Target, an antibiotic biosynthesis monooxygenase from unclassified Hyphomicrobiales (possibly one domain of it): MHIAMRKYRQLKGTHEDATNWVKQTLMPTLKKARGFKAYYAVVFDDGTIGSINVFDSEAAANEANTHVRERVGNSASDMLKHVETKVWQVLHEEHA

Starting design, an 84-residue minibinder: MTEGEKEAYRRYLIREINRHIDEVERLLDNFESEEDYERIVKIIDQIYDHIDAGDGDDPEFKRFFGKGQELFRRASRKREEINQ

Predicted starting complex, target first:
Amino acid sequence: MHIAMRKYRQLKGTHEDATNWVKQTLMPTLKKARGFKAYYAVVFDDGTIGSINVFDSEAAANEANTHVRERVGNSASDMLKHVETKVWQVLHEEHA
Amino acid sequence: MTEGEKEAYRRYLIREINRHIDEVERLLDNFESEEDYERIVKIIDQIYDHIDAGDGDDPEFKRFFGKGQELFRRASRKREEINQ
């Protein structure tokens, strides 16, 4: 299991504009992606926005990151500037 | 950064992008397995990282973005072929 973090600088619009784009454009692709488990849209304390995602494997996370980079570049480059992508192994998982 | 340092960094990015493109092309030409696909995907992400470090309005970096999309589509097709 792996977590993927993606950070963007928002160039225009509101956070709601960004999350609406995610719901309409990105989420249909991610929900069908191999190994997709969870998505969290986040505001980071350095002023960037982005996501925390959970996937079954590193390969699934990397593939999804490439799809997201393509989608952002094609239809959201005016609004979102990519800052950083990271993938971490999950050592332990607990749920409420 | 000075103007000279900015231009040197731009040239570095272009060199790295072209090197990554060449590696992906070679992997596509010799494509045999899911592991090849996974490696290509990681290299395409590195291509996109270098593009993002550059000037988004620069036509050359826009061309590289389109090239990355082409490479990803080709890799996806080859992956589908081996899964038949």
């Amino acid at each position: 299991m792996h977590i993927a973090m993606r950070k963007y600088r928002q160039l225009k619009g509101t956070h709601e504009d960004a999350t609406n784009w995610v719901k309409q454009t990105l989420m249909p692709t991610l929900k069908k992606a191999r190994g997709f488990k969870a998505y969290y849209a986040v505001v980071f304390d350095d002023g960037t926005i982005g996501s925390i995602n959970v996937f079954d494997s590193e390969a699934a996370a990397n593939e999804a990151n490439t799809h997201v980079r393509e989608r952002v570049g094609n239809s959201a480059s005016d609004m979102l500037k990519h800052v950083e992508t990271k993938v971490w192994q999950v050592l332990h998982e607990e749920h409420a | 950064m000075t103007e000279g340092e900015k231009e040197a960094y731009r040239r570095y990015l272009i060199r790295e992008i072209n090197r990554h493109i060449d590696e992906v092309e070679r992997l596509l030409d010799n494509f045999e397995s899911e592991e090849d696909y996974e490696r290509i995907v990681k290299i395409i992400d590195q291509i996109y990282d270098h593009i993002d470090a550059g000037d988004g309005d620069d036509p050359e970096f826009k061309r590289f973005f389109g090239k990355g999309q082409e490479l990803f589509r080709r890799a996806s097709r080859k992956r589908e072929e081996i899964n038949q």

The site centred on a helical stretch of the target from Glu58 to Asn74, with Lys81 and His82 on a strand and Arg34 in a loop nearby. The binder met it with its second and third helices. Nothing was measured at the bench: all structures and outcomes here were computed. Each mutation was made on the running best, initially the starting design.

## Design 1: F65K

F65K yielded a binder predicted to grip the target far less firmly than the running best. Phe65, on the binder's third helix, had rested against target Glu70, Gly73 and Asn74. With lysine, the complex could not be modelled reliably. Glycine leaves a flat patch on a helix, which a ring probably covered better than a flexible, charged chain.

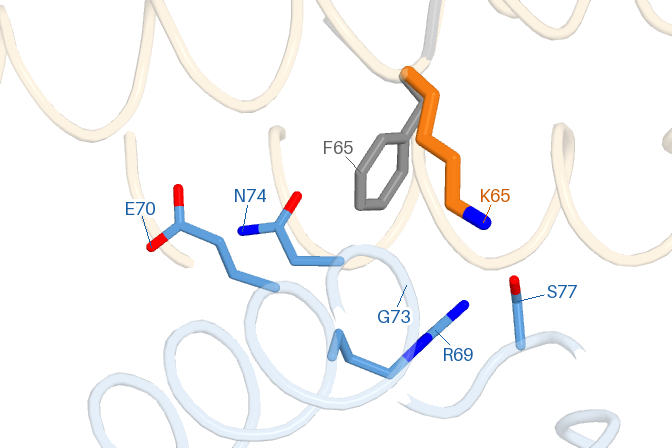
F65K laid onto the earlier pose near target Glu70, Gly73 and Asn74, with the old side chain gray, the new one orange and target residues blue. These views use one predicted model apiece and draw its polar contacts as dashes; the discussion ignores those that don't recur across predictions.

## Design 2: F65N

With the running best as the baseline, F65N sharply lowered predicted affinity. The binding pose again became uncertain. Asparagine is small and polar, and presumably could not replace the broad nonpolar face that the ring had presented to target Gly73 and its neighbours.

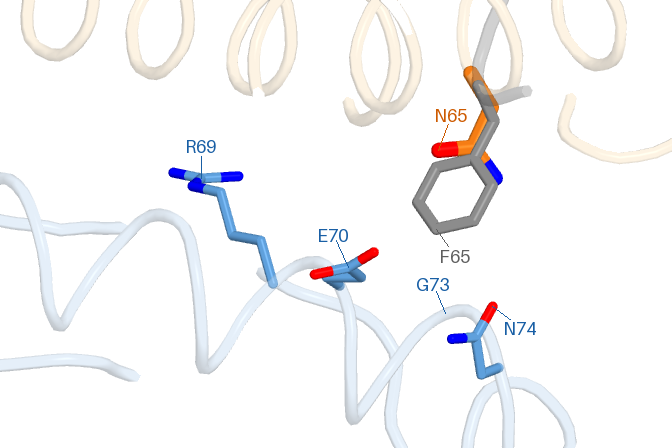
F65N beside target Arg69, Glu70, Gly73 and Asn74.

## Design 3: D52L

D52L greatly weakened predicted binding. Asp52, on the binder's second helix, had formed a salt bridge with target Arg69 and a backbone hydrogen bond to target Lys81. The variant had no dependable pose. Leucine cannot pair with arginine's charge, which was a likely cost.

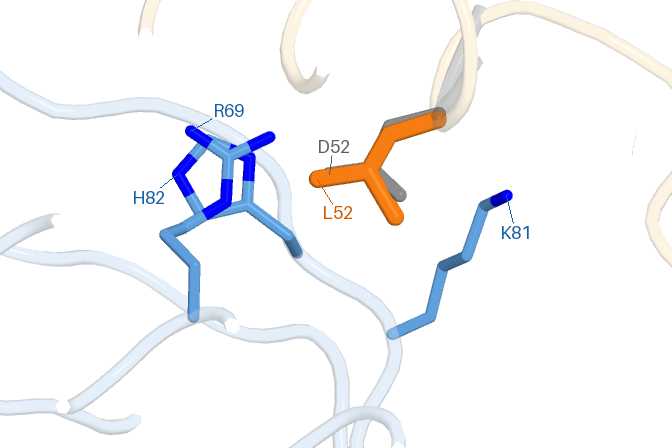
D52L laid onto the earlier pose, with target Arg69, Lys81 and His82.

## Design 4: V41D

V41D seemed to hurt modelled binding badly. Val41, on the binder's second helix, had sat against target Asn62, while the aspartate variant could not be placed with confidence. The mutation probably forced a charge into a snug contact close to the target's acidic Glu63.

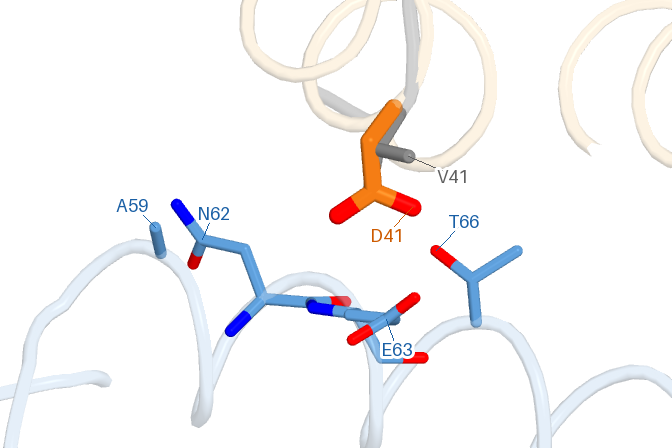
V41D laid onto the earlier pose, with target Ala59, Asn62, Glu63 and Thr66.

## Design 5: E34T

As for E34T, the binder ended up with much worse predicted binding. Glu34, on its second helix, had made no steady contact with the target, yet the pose became unreliable. The contacts did not explain this. Threonine may have suited the helix less well, or removed a long-range attraction to target Arg34.

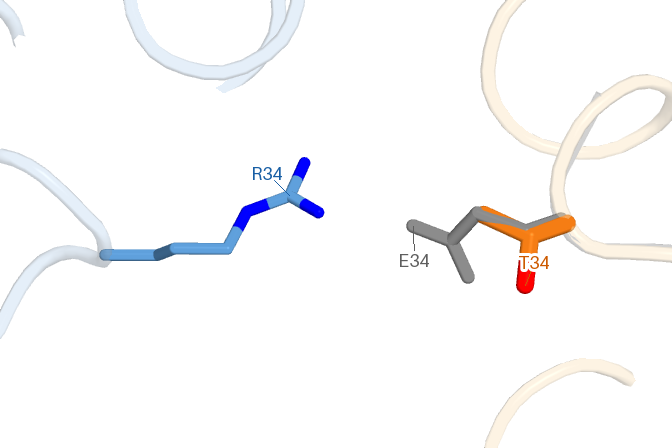
E34T laid onto the earlier pose, with target Arg34.

## Design 6: F65W

Relative to the running best, F65W was predicted to bind far worse. Tryptophan kept the binder's position 65 aromatic, but no trustworthy pose replaced the original fit against target Glu70, Gly73 and Asn74. Its larger double ring may have been too bulky.

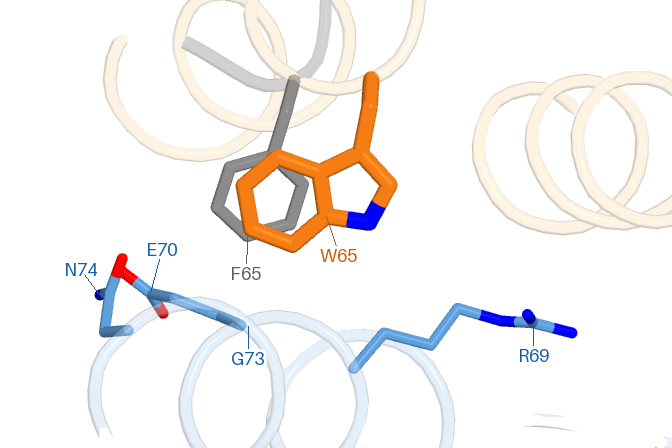
F65W with target Arg69, Glu70, Gly73 and Asn74.

## Design 7: F65V

F65V gave a binder expected to hold the target far less firmly than the running best, and its placement was uncertain. Valine is nonpolar but short and branched, and probably could not cover target Gly73 as the ring had. Together, the substitutions at position 65 suggested a need for phenylalanine's particular size and shape. The starting design remained the running best.

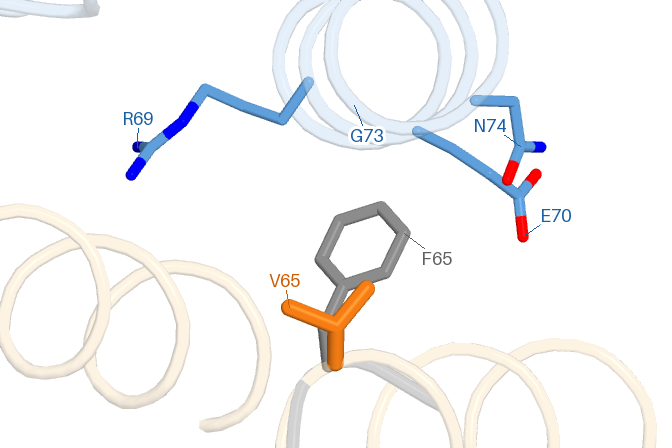
F65V laid onto the earlier pose, with target Arg69, Glu70, Gly73 and Asn74.

## Design 8: S76Q

Against the running best, S76Q raised predicted affinity. Ser76, on the binder's third helix, had no lasting target contact, whereas the longer glutamine just grazed target His67. Binder Arg73 also gained a salt bridge with target Glu70. The benefit may have been partly indirect, since glutamine favors a helix more than serine does. S76Q was carried forward as the new running best.

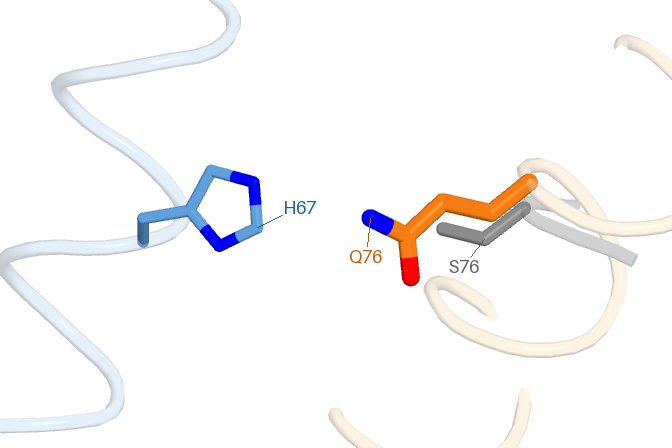
S76Q beside target His67.

## Design 9: R73Y

R73Y severely weakened modelled binding. Arg73, on the binder's third helix, had been paired with target Glu70, and the tyrosine variant lacked a reliable pose. Losing a positive charge beside that glutamate was a plausible cause, as was the added bulk of a rigid ring.

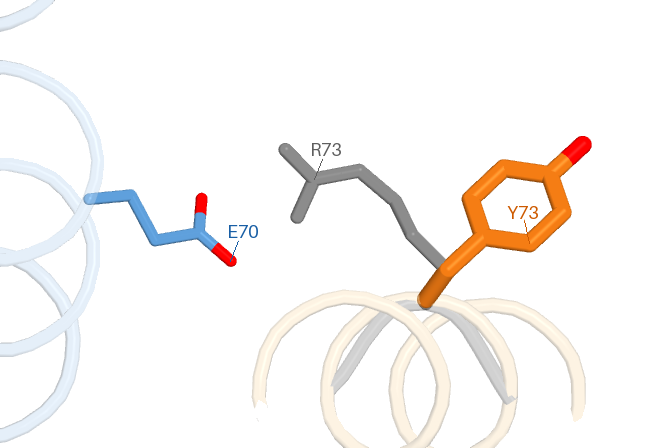
R73Y laid onto the earlier pose, with target Glu70.

## Design 10: F72P

F72P appeared very harmful to predicted binding. Binder Phe72 had lain across target Thr66, His67 and Glu70, and with proline no clear pose emerged. Proline removed the aromatic ring and, lacking a backbone amide hydrogen, may also have distorted the third helix.

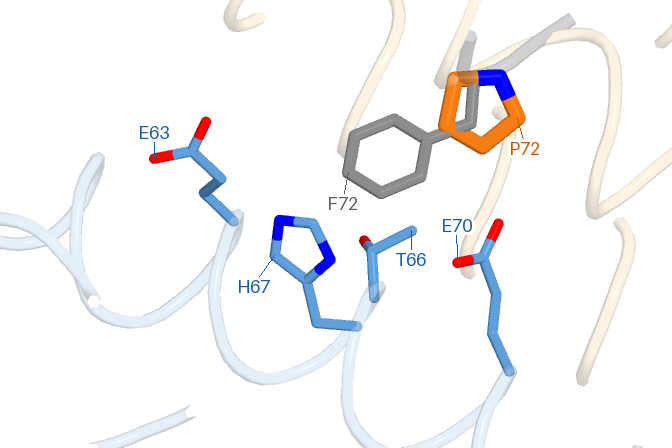
F72P laid onto the earlier pose, with target Glu63, Thr66, His67 and Glu70.

## Design 11: F72L

With F72L, the binder came out binding far worse in the prediction, again without a dependable pose. Leucine is nonpolar and sits well in helices, so helix damage alone was unlikely to account for both results at this position. The surface around target Thr66, His67 and Glu70 seemed to need the broad, flat ring.

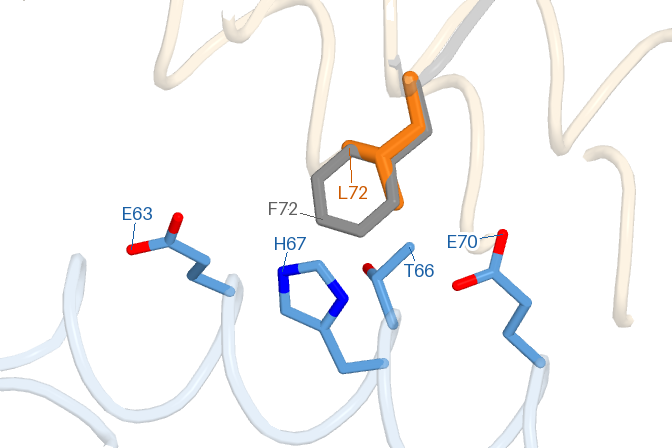
F72L with target Glu63, Thr66, His67 and Glu70.

## Design 12: Q76L

Relative to the running best, Q76L was expected to bind about the same. Like glutamine, leucine only brushed target His67. Elsewhere, binder Lys42 gained a salt bridge with target Glu58 and binder Asp52 a hydrogen bond to target His82, without evident benefit. Length or helix preference probably mattered more at position 76 than the amide did. Gln76 was retained.

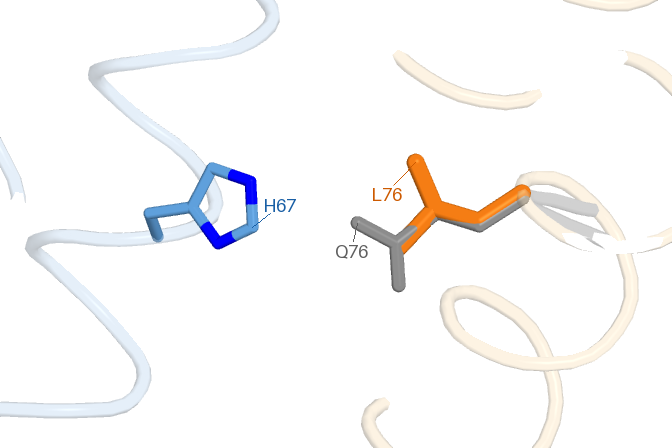
Q76L beside target His67.

## Design 13: T2S

T2S yielded a binder predicted to grip about as firmly as the running best. Position 2 lay in a loop at the binder's N-terminus, where neither threonine nor serine made steady contact with the target. The mutation was not carried forward.

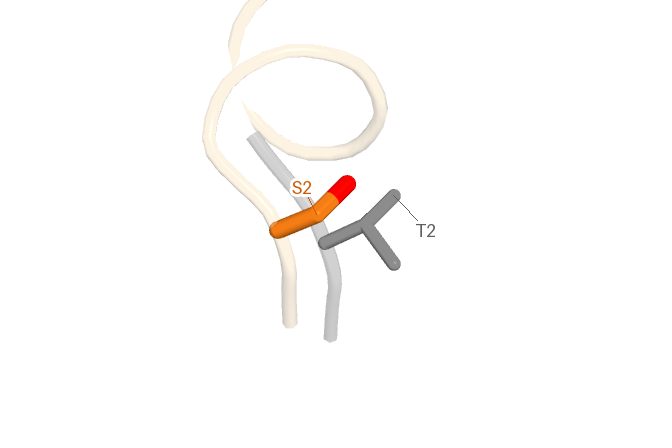
T2S, with no target residue close enough to be drawn.

## Design 14: D45E

Taking the running best as the baseline, D45E left predicted affinity about level. Asp45, on the binder's second helix, had made a salt bridge and a backbone hydrogen bond with target Arg69. Glutamate kept the bridge, lost that hydrogen bond, and settled against target Thr66, hydrogen bonding to its side chain and backbone. The new contacts brought no net gain, and Asp45 stayed.

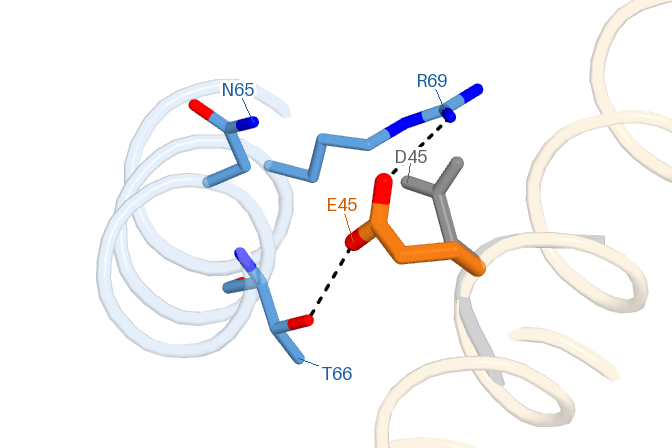
D45E with target Asn65, Thr66 and Arg69.

## Design 15: D52L

D52L, now made alongside S76Q, greatly weakened predicted binding. Binder Asp52 had still been linked to target Arg69 and Lys81, and leucine once more left the pose uncertain. The repeat supported the inference that this position needed its carboxylate.

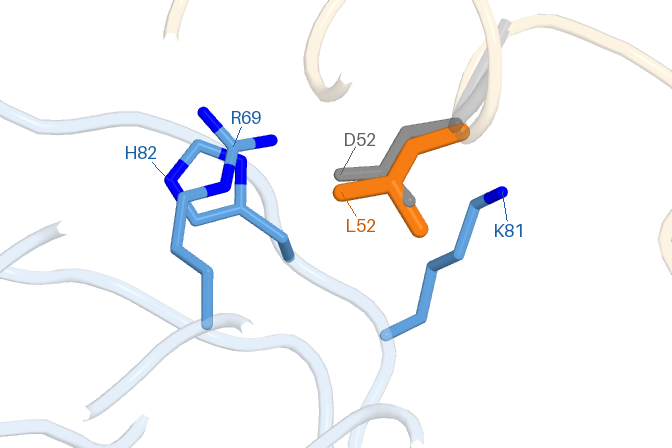
D52L laid onto the earlier design's pose, with target Arg69, Lys81 and His82.

## Design 16: D45N

D45N seemed to help predicted binding greatly. Asparagine gave up aspartate's links to target Arg69, instead resting against target Thr66 and hydrogen bonding to it and to the backbone of target Asn62. Binder Asp49 lost its salt bridge with Arg69, while binder Tyr48 traded its backbone hydrogen bond to Arg69 for a hydrogen bond to target Glu70. Binder Val41 gained contact with target Glu63, and binder Asp52 with the body of Arg69.

Glutamate had also reached Thr66, so that contact alone was an unlikely explanation. Unlike either acid, asparagine can donate side-chain hydrogen bonds, as to a backbone carbonyl, and it removed a negative charge facing an acid-rich helix. Either could have improved the fit. D45N became the running best.

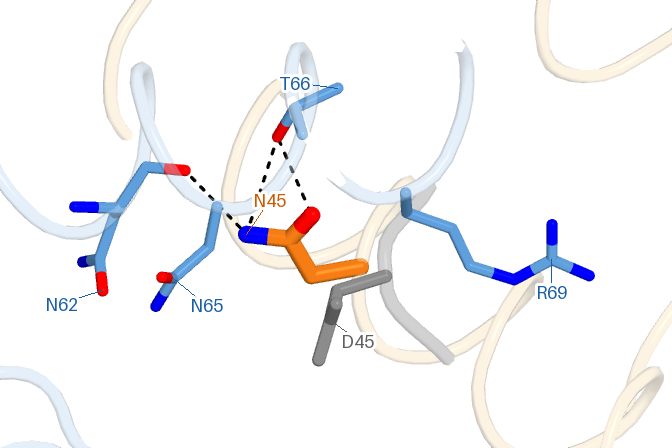
D45N with target Asn62, Asn65, Thr66 and Arg69.

## Final design and site preferences

The best design overall carried S76Q and D45N: MTEGEKEAYRRYLIREINRHIDEVERLLDNFESEEDYERIVKIINQIYDHIDAGDGDDPEFKRFFGKGQELFRRAQRKREEINQ

Its interface was modelled with confidence, and it was predicted to bind far better than the starting design.

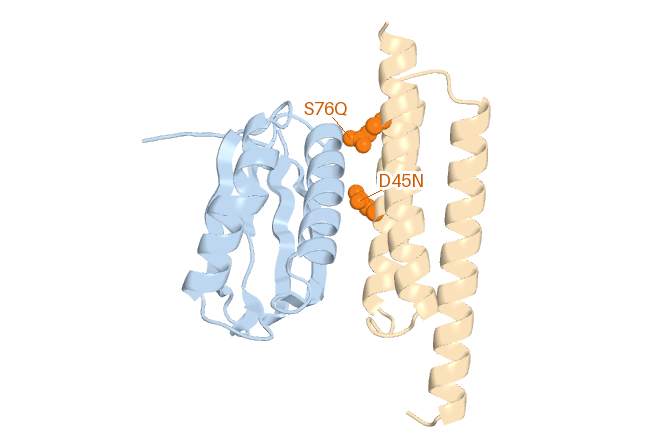
The whole final complex, with the target pale blue, the binder pale orange and side chains that differ from the start as orange spheres.

On the binder's third helix, the predictions favored phenylalanine at both 65 and 72, covering the target around Gly73 and around Thr66 and His67. Position 76 did better with glutamine or leucine than with serine. Arginine was preferred to tyrosine at 73, although its salt bridge was not among the final design's contacts.

On the second helix, they favored a small nonpolar valine at 41 against target Asn62 and Glu63, a neutral amide at 45 for target Asn62 and Thr66, and aspartate at 52 for target Arg69 and His82. Binder Tyr37, Glu38, Tyr48, Gln69 and Arg79 completed the interface but were never varied.

The changes to avoid, on these predictions, were replacing either phenylalanine, even with another nonpolar residue, placing an acid at 41 or 45, and putting leucine at 52. Threonine at 34 was also disfavored, despite Glu34 having no steady contact with the target.